Biochemist: What is the target, and where does the binder sit?

Structural biologist: It is a GNAT family acetyltransferase from Bacillota, possibly just one domain of it. The binder, a nanobody, sits against a helix and the strand beside it. Every structure and outcome here is a model's prediction, with no experiment behind it.

Biochemist: The target sequence is: MNELFIPTLHTFAMNNLFTGSCGAFRFRAEPKVVMATPKEVDFAQSTIVAEFWHGPFCYEKSEMEGKEIFPMTEEGRLAMKAWLESKV

The starting nanobody is: QVQLQESGGGLVQPGGSLRLSCAASGSISSNTIWGWYRQAPGKQREPVAISFSDGSTKYAEPVKGRFTISRDNAQNKVYLQMNSLKPEDTAVYYCWLYDNNYRRHSWGQGTQVTVSS

In silico complex, binder last:
Amino acid sequence: MNELFIPTLHTFAMNNLFTGSCGAFRFRAEPKVVMATPKEVDFAQSTIVAEFWHGPFCYEKSEMEGKEIFPMTEEGRLAMKAWLESKV
Amino acid sequence: QVQLQESGGGLVQPGGSLRLSCAASGSISSNTIWGWYRQAPGKQREPVAISFSDGSTKYAEPVKGRFTISRDNAQNKVYLQMNSLKPEDTAVYYCWLYDNNYRRHSWGQGTQVTVSS
């Protein structure tokens, strides 16, 4: 089983997109941050959109093989990791 | 608004089997992710088995081949069949539901599974 590197919840909460790979397998995890106040993330409404494909081309030059949306919580991040790993 | 109720936990000897059930009350959509997470004493809650909305499943490595997640969408239930149980499976098992259409996630109260001679 291939374990993927997924950044921390904080990375996504800071509105940072992440792309990664495992051999030909490629994925993109894009946060959709909703703010509860100007300074605080609304984790109940924020999500992470995950998409994957098998290389060799980048996201813009490829057709996505699957897409799923996860809540922006630690459990959601772990579910996203599990989902991506199930597609390797 | 959605409440989850687990059942089926208990004390079992090594090598035994248990079947956990989780029922959702309230309205849920067709776009759901169901999961079983567990938390052993002194450890963080970790995913055990997840059933994704696209029909795929994923198991944690320590339980692969021994545990099976299944769902009954008509009755809004998810199950975890646990076979060949080991002492390291001892934990509180939590049912988790994410409804993507309503952007709501819910936890059950947890059910204790203890595997011991």

How is the site built?

Structural biologist: Numbering runs sequentially along each chain, with no antibody scheme. The target's strand offers Glu68, Ile69, Phe70 and Pro71, and a loop through Thr73 leads to the helical face from Glu75 to Lys87. Hydrophobic side chains lie in the middle, with charges at the edges.

Biochemist: The first round changes the nanobody's CDR2: Ile50 to Val, Phe52 to Met and Asp54 to Glu. What do the originals touch?

Structural biologist: On the target, Ile50 meets Ala79, and Phe52 lies against Phe70, Ala82 and Trp83. Asp54 hydrogen-bonds to Trp83 and forms a salt bridge with Lys87. The swaps are predicted to impair binding severely. No reliable pose emerges, so I cannot divide the blame.

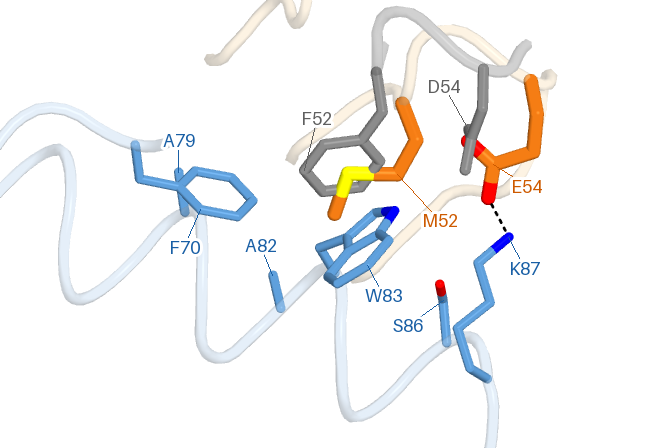
Phe52 to Met and Asp54 to Glu near Phe70, Trp83 and Lys87, with old side chains gray, new ones orange and target residues blue. The close-ups each come from a single predicted structure, whose polar contacts are dashed; a bond that most other predictions lack is treated as absent in the text.

Biochemist: What about Ile33 to Val, Phe52 to Arg and Asp54 to Gly?

Structural biologist: Ile33, in CDR1, rests against the target's Glu68 and Phe70, and the other two hold the contacts just described. This variant scores far below the start and has no dependable placement. Putting a charge on a hydrophobic patch could be costly, as could losing the carboxylate.

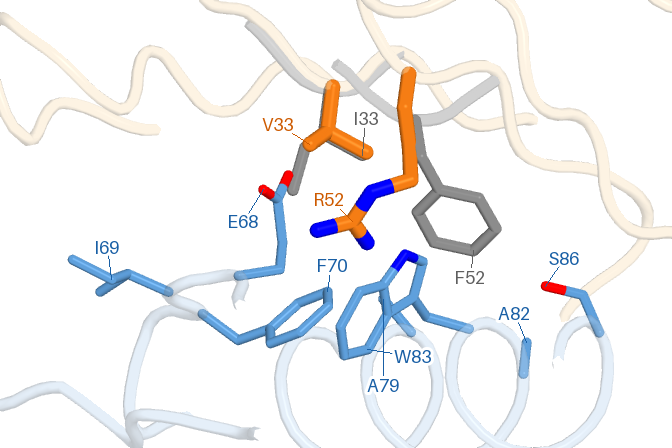
Phe52 to Arg and Ile33 to Val, overlaid on the earlier pose near the target's Glu68, Phe70 and Trp83.

Biochemist: And Tyr98 to Leu alone, in CDR3?

Structural biologist: Tyr98 covers the target's Phe70 and Pro71. Predicted affinity decreases sharply, and the model cannot settle on a pose. Leucine is hydrophobic too, but probably lacks the flat face that suits those rings.

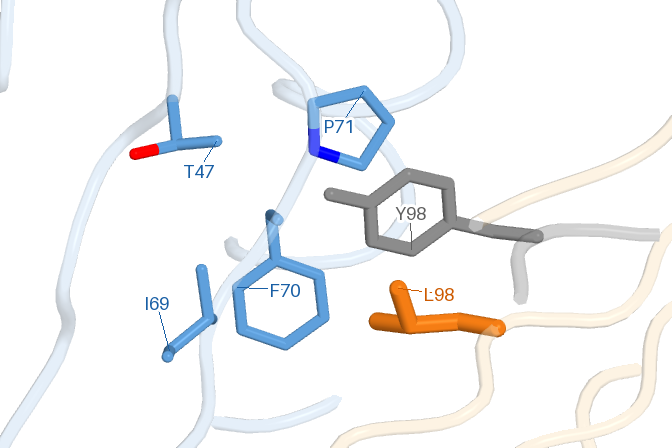
Tyr98 to Leu beside the target's Phe70 and Pro71.

Biochemist: Suppose Tyr98 to Leu comes with Asp54 to Arg and Ser56 to Gly?

Structural biologist: Besides the contacts of Tyr98 and Asp54, that involves Ser56's hydrogen bond to the target's Lys87. I expect a much weaker binder, and the docking is again uncertain. Leu98 alone does as much, so we learn little about the others.

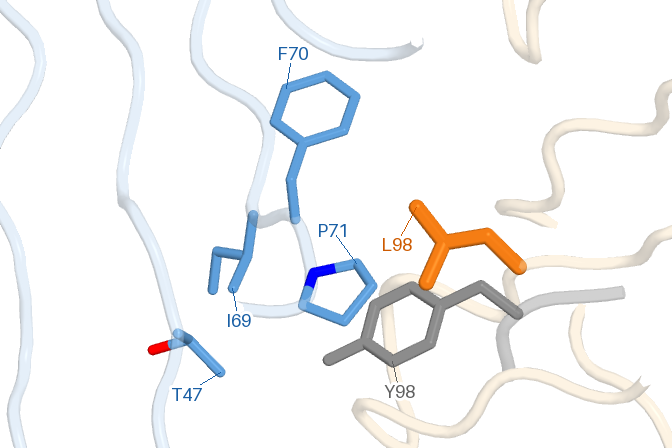
Tyr98 to Leu with the target's Ile69, Phe70 and Pro71.

Biochemist: How does Tyr98 to Pro fare?

Structural biologist: Replacing that same ring over Phe70 and Pro71 is computed to be highly unfavorable. Pro98 makes no lasting contact, and the binder's Asn100 loses its hydrogen bond to the target, though Arg103 reaches the target's Gln45. Proline may both uncover the patch and distort the loop.

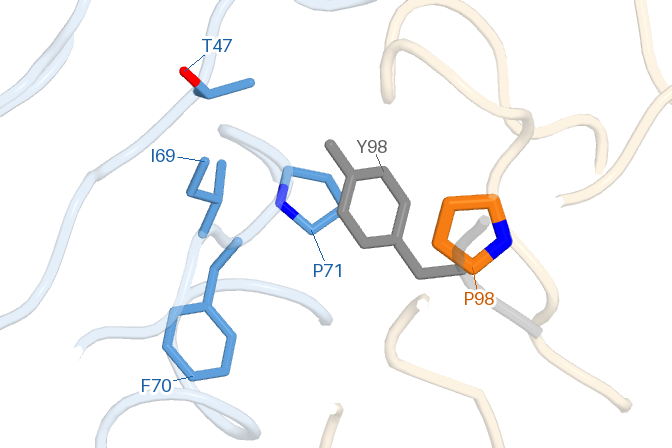
Tyr98 to Pro near the target's Phe70 and Pro71.

Biochemist: Next is Asn100 to Thr.

Structural biologist: Asn100 leans on the target's Ile69 and hydrogen-bonds to its backbone. The swap is predicted to improve binding greatly, and this becomes the running best. Yet Thr100 only grazes Glu68 and Ile69, so the contacts do not explain the gain. An effect on loop shape is possible.

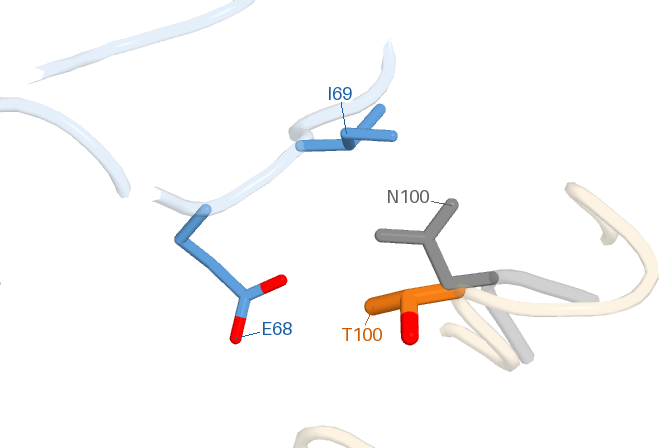
Asn100 to Thr beside the target's Glu68 and Ile69.

Biochemist: On top of Thr100, what do Asn31 to Lys, Lys58 to Tyr and His105 to Gln do?

Structural biologist: Asn31 has no stable partner, Lys58 touches the target's Ala82 and Ser86, and His105 just brushes Pro71 and Thr73. Predicted affinity increases, so all three carry forward in the running best. Gln105 fits against Pro71 and Thr73, hydrogen-bonding to the latter, Tyr58 keeps Ala82, and Lys31 stays free. The binder's Arg45 gains a salt bridge with Glu75 and Tyr98 reaches Ile69, while Trp96 leaves Gly76. The new polar links may help, but no single swap earns the credit.

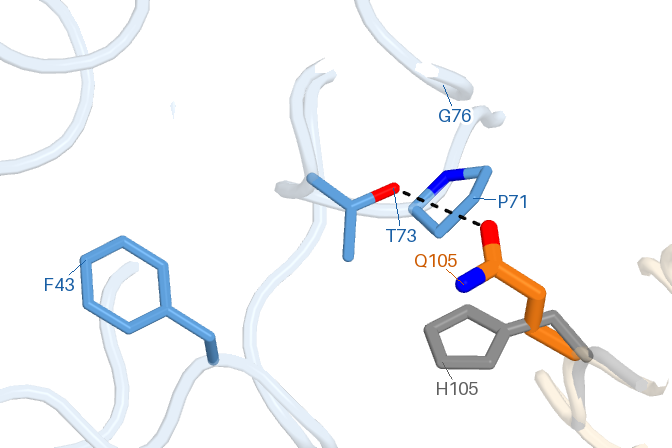
His105 to Gln near the target's Pro71 and Thr73.

Biochemist: Now Ile50 to Trp, Tyr98 to Lys and Gln105 to Leu?

Structural biologist: Those residues meet the target at Ala79, at Ile69 through Pro71, and at Pro71 and Thr73, respectively. The combination scores far below the running best, with no trustworthy pose. Losing the ring at 98 may be enough to account for it.

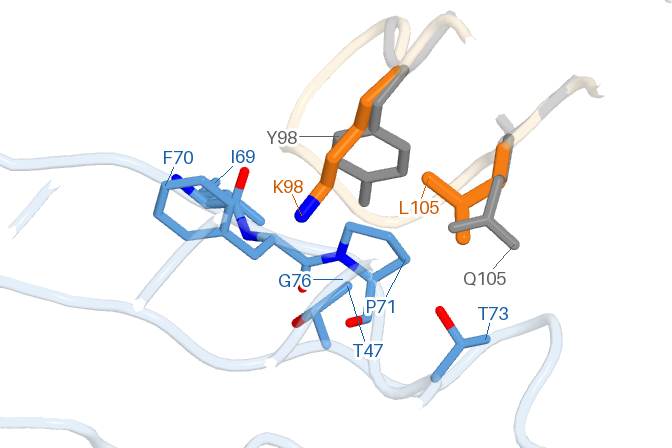
Tyr98 to Lys and Gln105 to Leu, overlaid on the earlier pose near the target's Phe70, Pro71 and Thr73.

Biochemist: What happens with Ser56 to Ile?

Structural biologist: Ser56 now only skims the target's Trp83, Ser86 and Lys87. Predicted affinity is essentially unchanged, so serine stays. Ile56 hardly reaches Ser86 and Lys87, suggesting a peripheral position. Elsewhere the binder's Lys31 pairs with Glu68 and Phe52 meets Ala79, without net benefit.

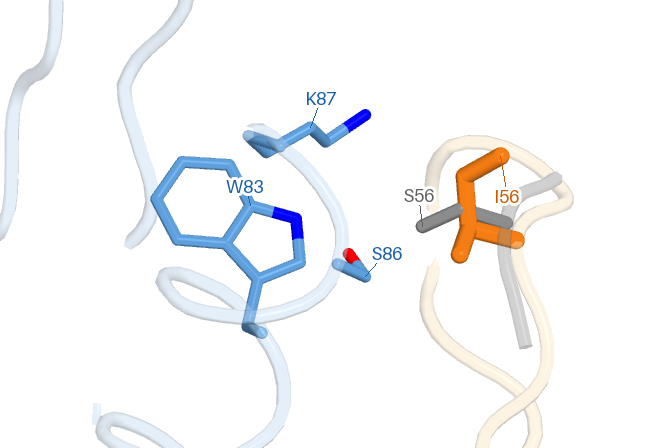
Ser56 to Ile near the target's Trp83, Ser86 and Lys87.

Biochemist: And Ile50 to Tyr?

Structural biologist: Ile50 sits against the target's Ala79. The variant scores level with the running best and is not kept. Tyr50 spans Ala79 and Ala82, whose small side chains probably leave room. CDR3 gains contacts with Gln45, Thr47 and Glu75 but gives some up at Ile69 and Pro71, which may even things out.

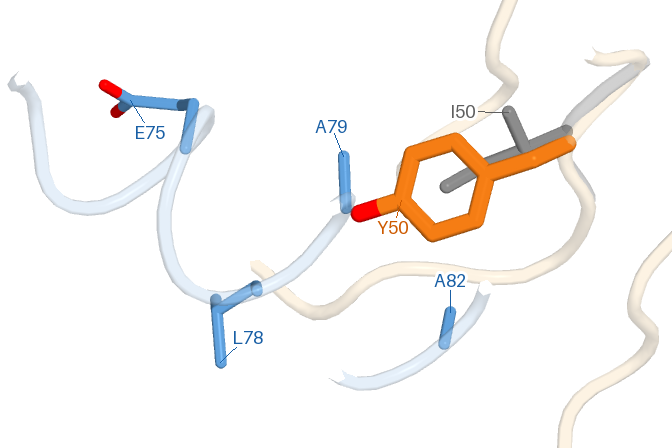
Ile50 to Tyr against the target's Ala79 and Ala82.

Biochemist: What about Asp54 to Thr by itself?

Structural biologist: Asp54 still bonds to the target's Trp83 and Lys87. This is expected to be a far weaker binder. Thr54 holds neither partner, and a short, neutral side chain cannot form the salt bridge, so the carboxylate seems to be an anchor.

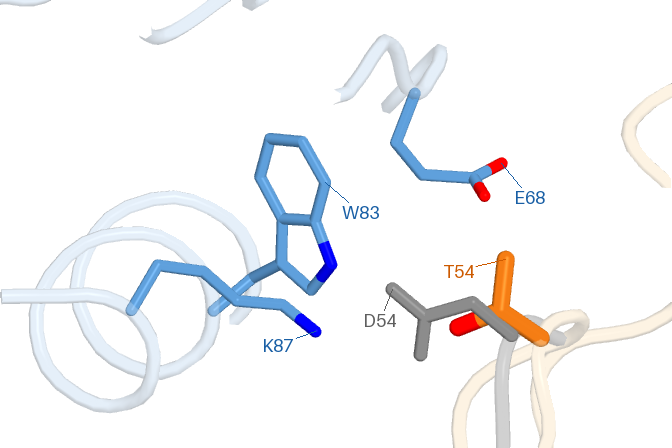
Asp54 to Thr near the target's Trp83 and Lys87.

Biochemist: Then Tyr58 to Lys, the starting residue?

Structural biologist: Tyr58 rests on the target's Ala82. The reversion is computed to be about neutral, and tyrosine remains. Lys58 touches Ala82 and Ser86, which suggests that the earlier three-swap gain does not depend on Tyr58.

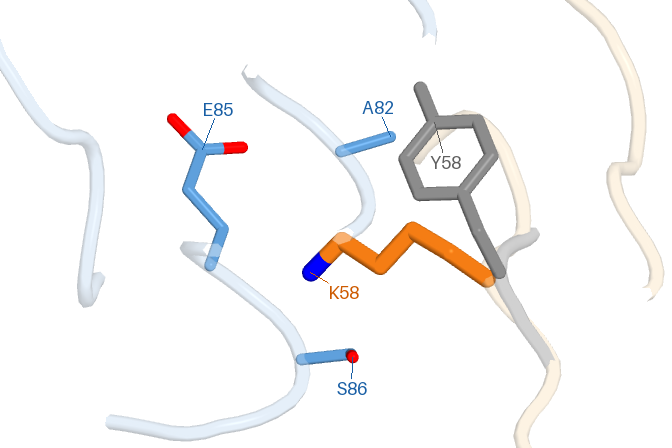
Tyr58 to Lys beside the target's Ala82 and Ser86.

Biochemist: How about Ser56 to Gly, Thr100 to Gln and Gln105 to Ser?

Structural biologist: Ser56 and Thr100 make only glancing contacts, while Gln105 engages the target's Pro71 and Thr73. Predicted affinity holds steady, as does the running best. Gln100 hydrogen-bonds to Glu68 and the Ile69 backbone, but Gly56 loses touch and Ser105 merely brushes Pro71. The Arg45 salt bridge also goes, and the binder's Asp54 nears the like-charged Glu68. Gains and losses may cancel.

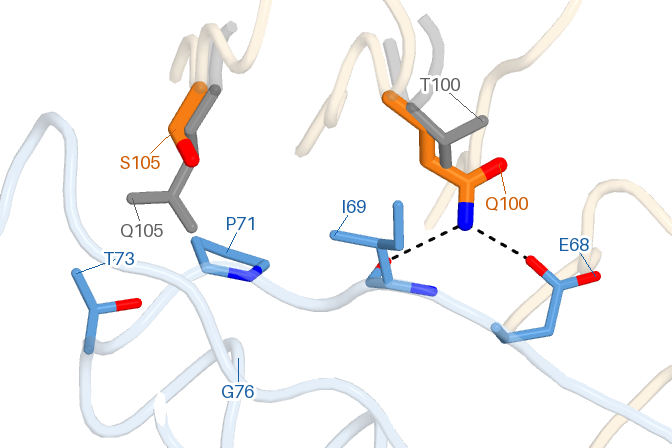
Gln105 to Ser and Thr100 to Gln with the target's Glu68, Ile69, Pro71 and Thr73.

Biochemist: And Tyr58 to Val?

Structural biologist: Tyr58's partner is still the target's Ala82. Valine scores about the same and is not adopted. It keeps that contact, although the binder's Phe52 loses its own with Ala82. A modest nonpolar surface appears sufficient at 58.

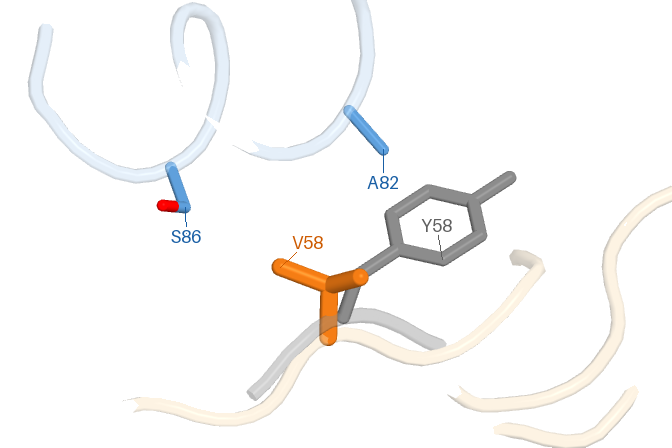
Tyr58 to Val near the target's Ala82 and Ser86.

Biochemist: Next come Ile33 to Trp, Thr57 to Asn and Tyr98 to Thr.

Structural biologist: Ile33 contacts the target's Glu68 and Phe70, Thr57 skims Ser86, and Tyr98 covers Ile69 through Pro71. Together the swaps are computed to be very unfavorable, leaving the pose unresolved. Crowding at 33 and lost coverage at 98 are both plausible causes.

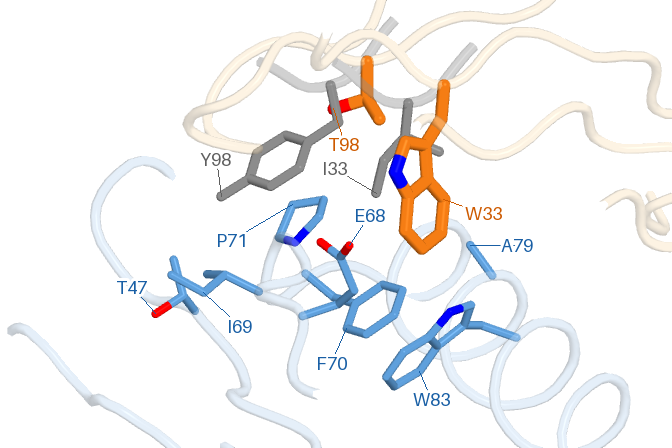
Ile33 to Trp and Tyr98 to Thr near the target's Glu68, Phe70 and Pro71.

Biochemist: What does Tyr98 to Thr do alone?

Structural biologist: It replaces the same cover over Ile69, Phe70 and Pro71, and is predicted to impair binding, though less drastically. Thr98 reaches only Pro71, the binder's Trp96 trades Pro71 for Glu75, and the Arg45 salt bridge disappears. Threonine looks too small, and Trp33 or Asn57 probably adds to the previous round's loss.

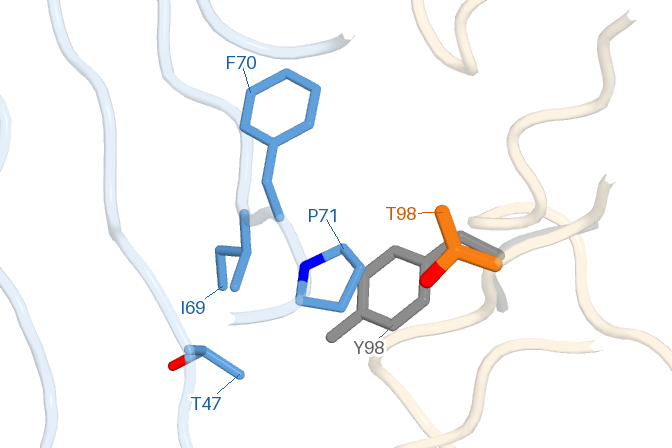
Tyr98 to Thr beside the target's Ile69, Phe70 and Pro71.

Biochemist: What of Ile33 to Ser, Ser56 to Glu and Thr100 to Phe?

Structural biologist: Ile33 lies against the target's Glu68 and Phe70, while the other two sit at the fringe. Predicted affinity decreases steeply. Yet Ser33 hydrogen-bonds to Glu68, Glu56 forms a salt bridge with Lys87, and Phe100 meets Ile69. These may not repay the lost contact with Phe70, Tyr98's retreat from Ile69 or Asp54's approach to Glu68, but the causes cannot be separated.

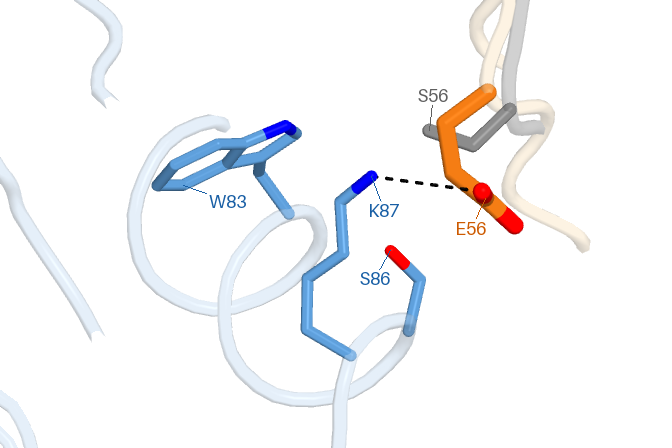
Ser56 to Glu near the target's Ser86 and Lys87.

Biochemist: And Phe52 to Ile?

Structural biologist: Phe52 spans the target's Phe70, Ala82 and Trp83. The variant scores well below the running best, by a large margin. Ile52 keeps Trp83 and touches Glu68 but misses Phe70 and Ala82. The broad ring is probably needed to bridge strand and helix.

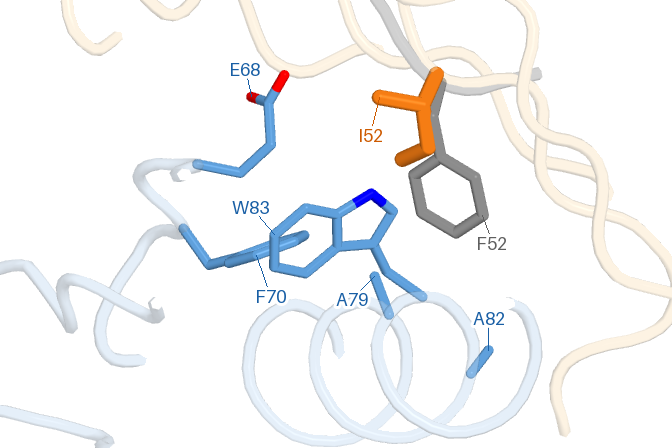
Phe52 to Ile among the target's Glu68, Phe70, Ala82 and Trp83.

Biochemist: What about Tyr98 to Phe?

Structural biologist: Tyr98 lies across the target's Ile69, Phe70 and Pro71. Predicted binding is about unchanged, so tyrosine stays. Phe98 preserves those contacts, implying that the ring matters and the hydroxyl is dispensable.

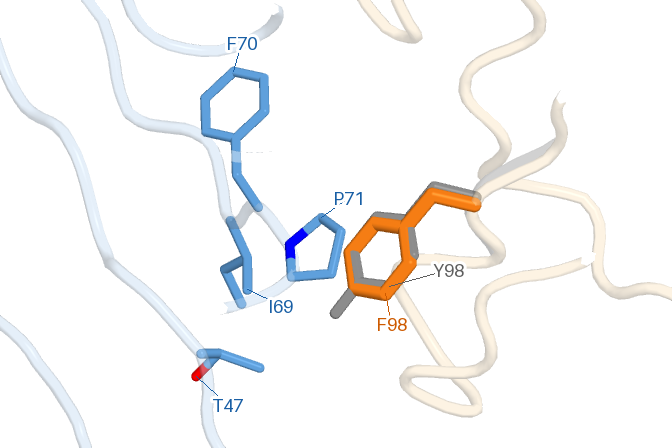
Tyr98 to Phe against the target's Ile69, Phe70 and Pro71.

Biochemist: Which design is best overall?

Structural biologist: The one carrying Asn100 to Thr, Asn31 to Lys, Lys58 to Tyr and His105 to Gln. It is expected to be a much stronger binder than the start, and its interface is modelled with confidence.

Its sequence is: QVQLQESGGGLVQPGGSLRLSCAASGSISSKTIWGWYRQAPGKQREPVAISFSDGSTYYAEPVKGRFTISRDNAQNKVYLQMNSLKPEDTAVYYCWLYDTNYRRQSWGQGTQVTVSS

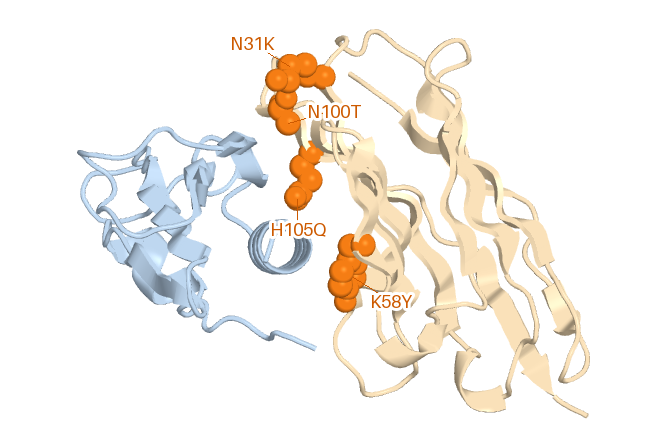
The final complex, with the target pale blue, the binder pale orange and side chains that differ from the start as orange spheres.

Biochemist: So what does this target want from a binder?

Structural biologist: The predictions favor aromatic rings around the target's Phe70: binder Phe52 reaching toward Trp83, and Tyr or Phe at 98 over Pro71. They also favor Asp54 facing Trp83 and Lys87, and Thr over Asn at 100, for unclear reasons. Ile33 against Phe70 and Gln105 against Thr73 belong to the best design, though neither is varied alone. The binder's Trp96 and Pro47 add hydrophobic contact, and Tyr37, Arg45 and Trp107 surround the target's Glu75, but their importance is untested.

Positions 50, 56 and 58 tolerate some variety. The predictions argue against nonaromatic residues at 52 or 98, against removing the carboxylate at 54, and against assuming that extra polar contacts at the rim can replace hydrophobic coverage in the middle.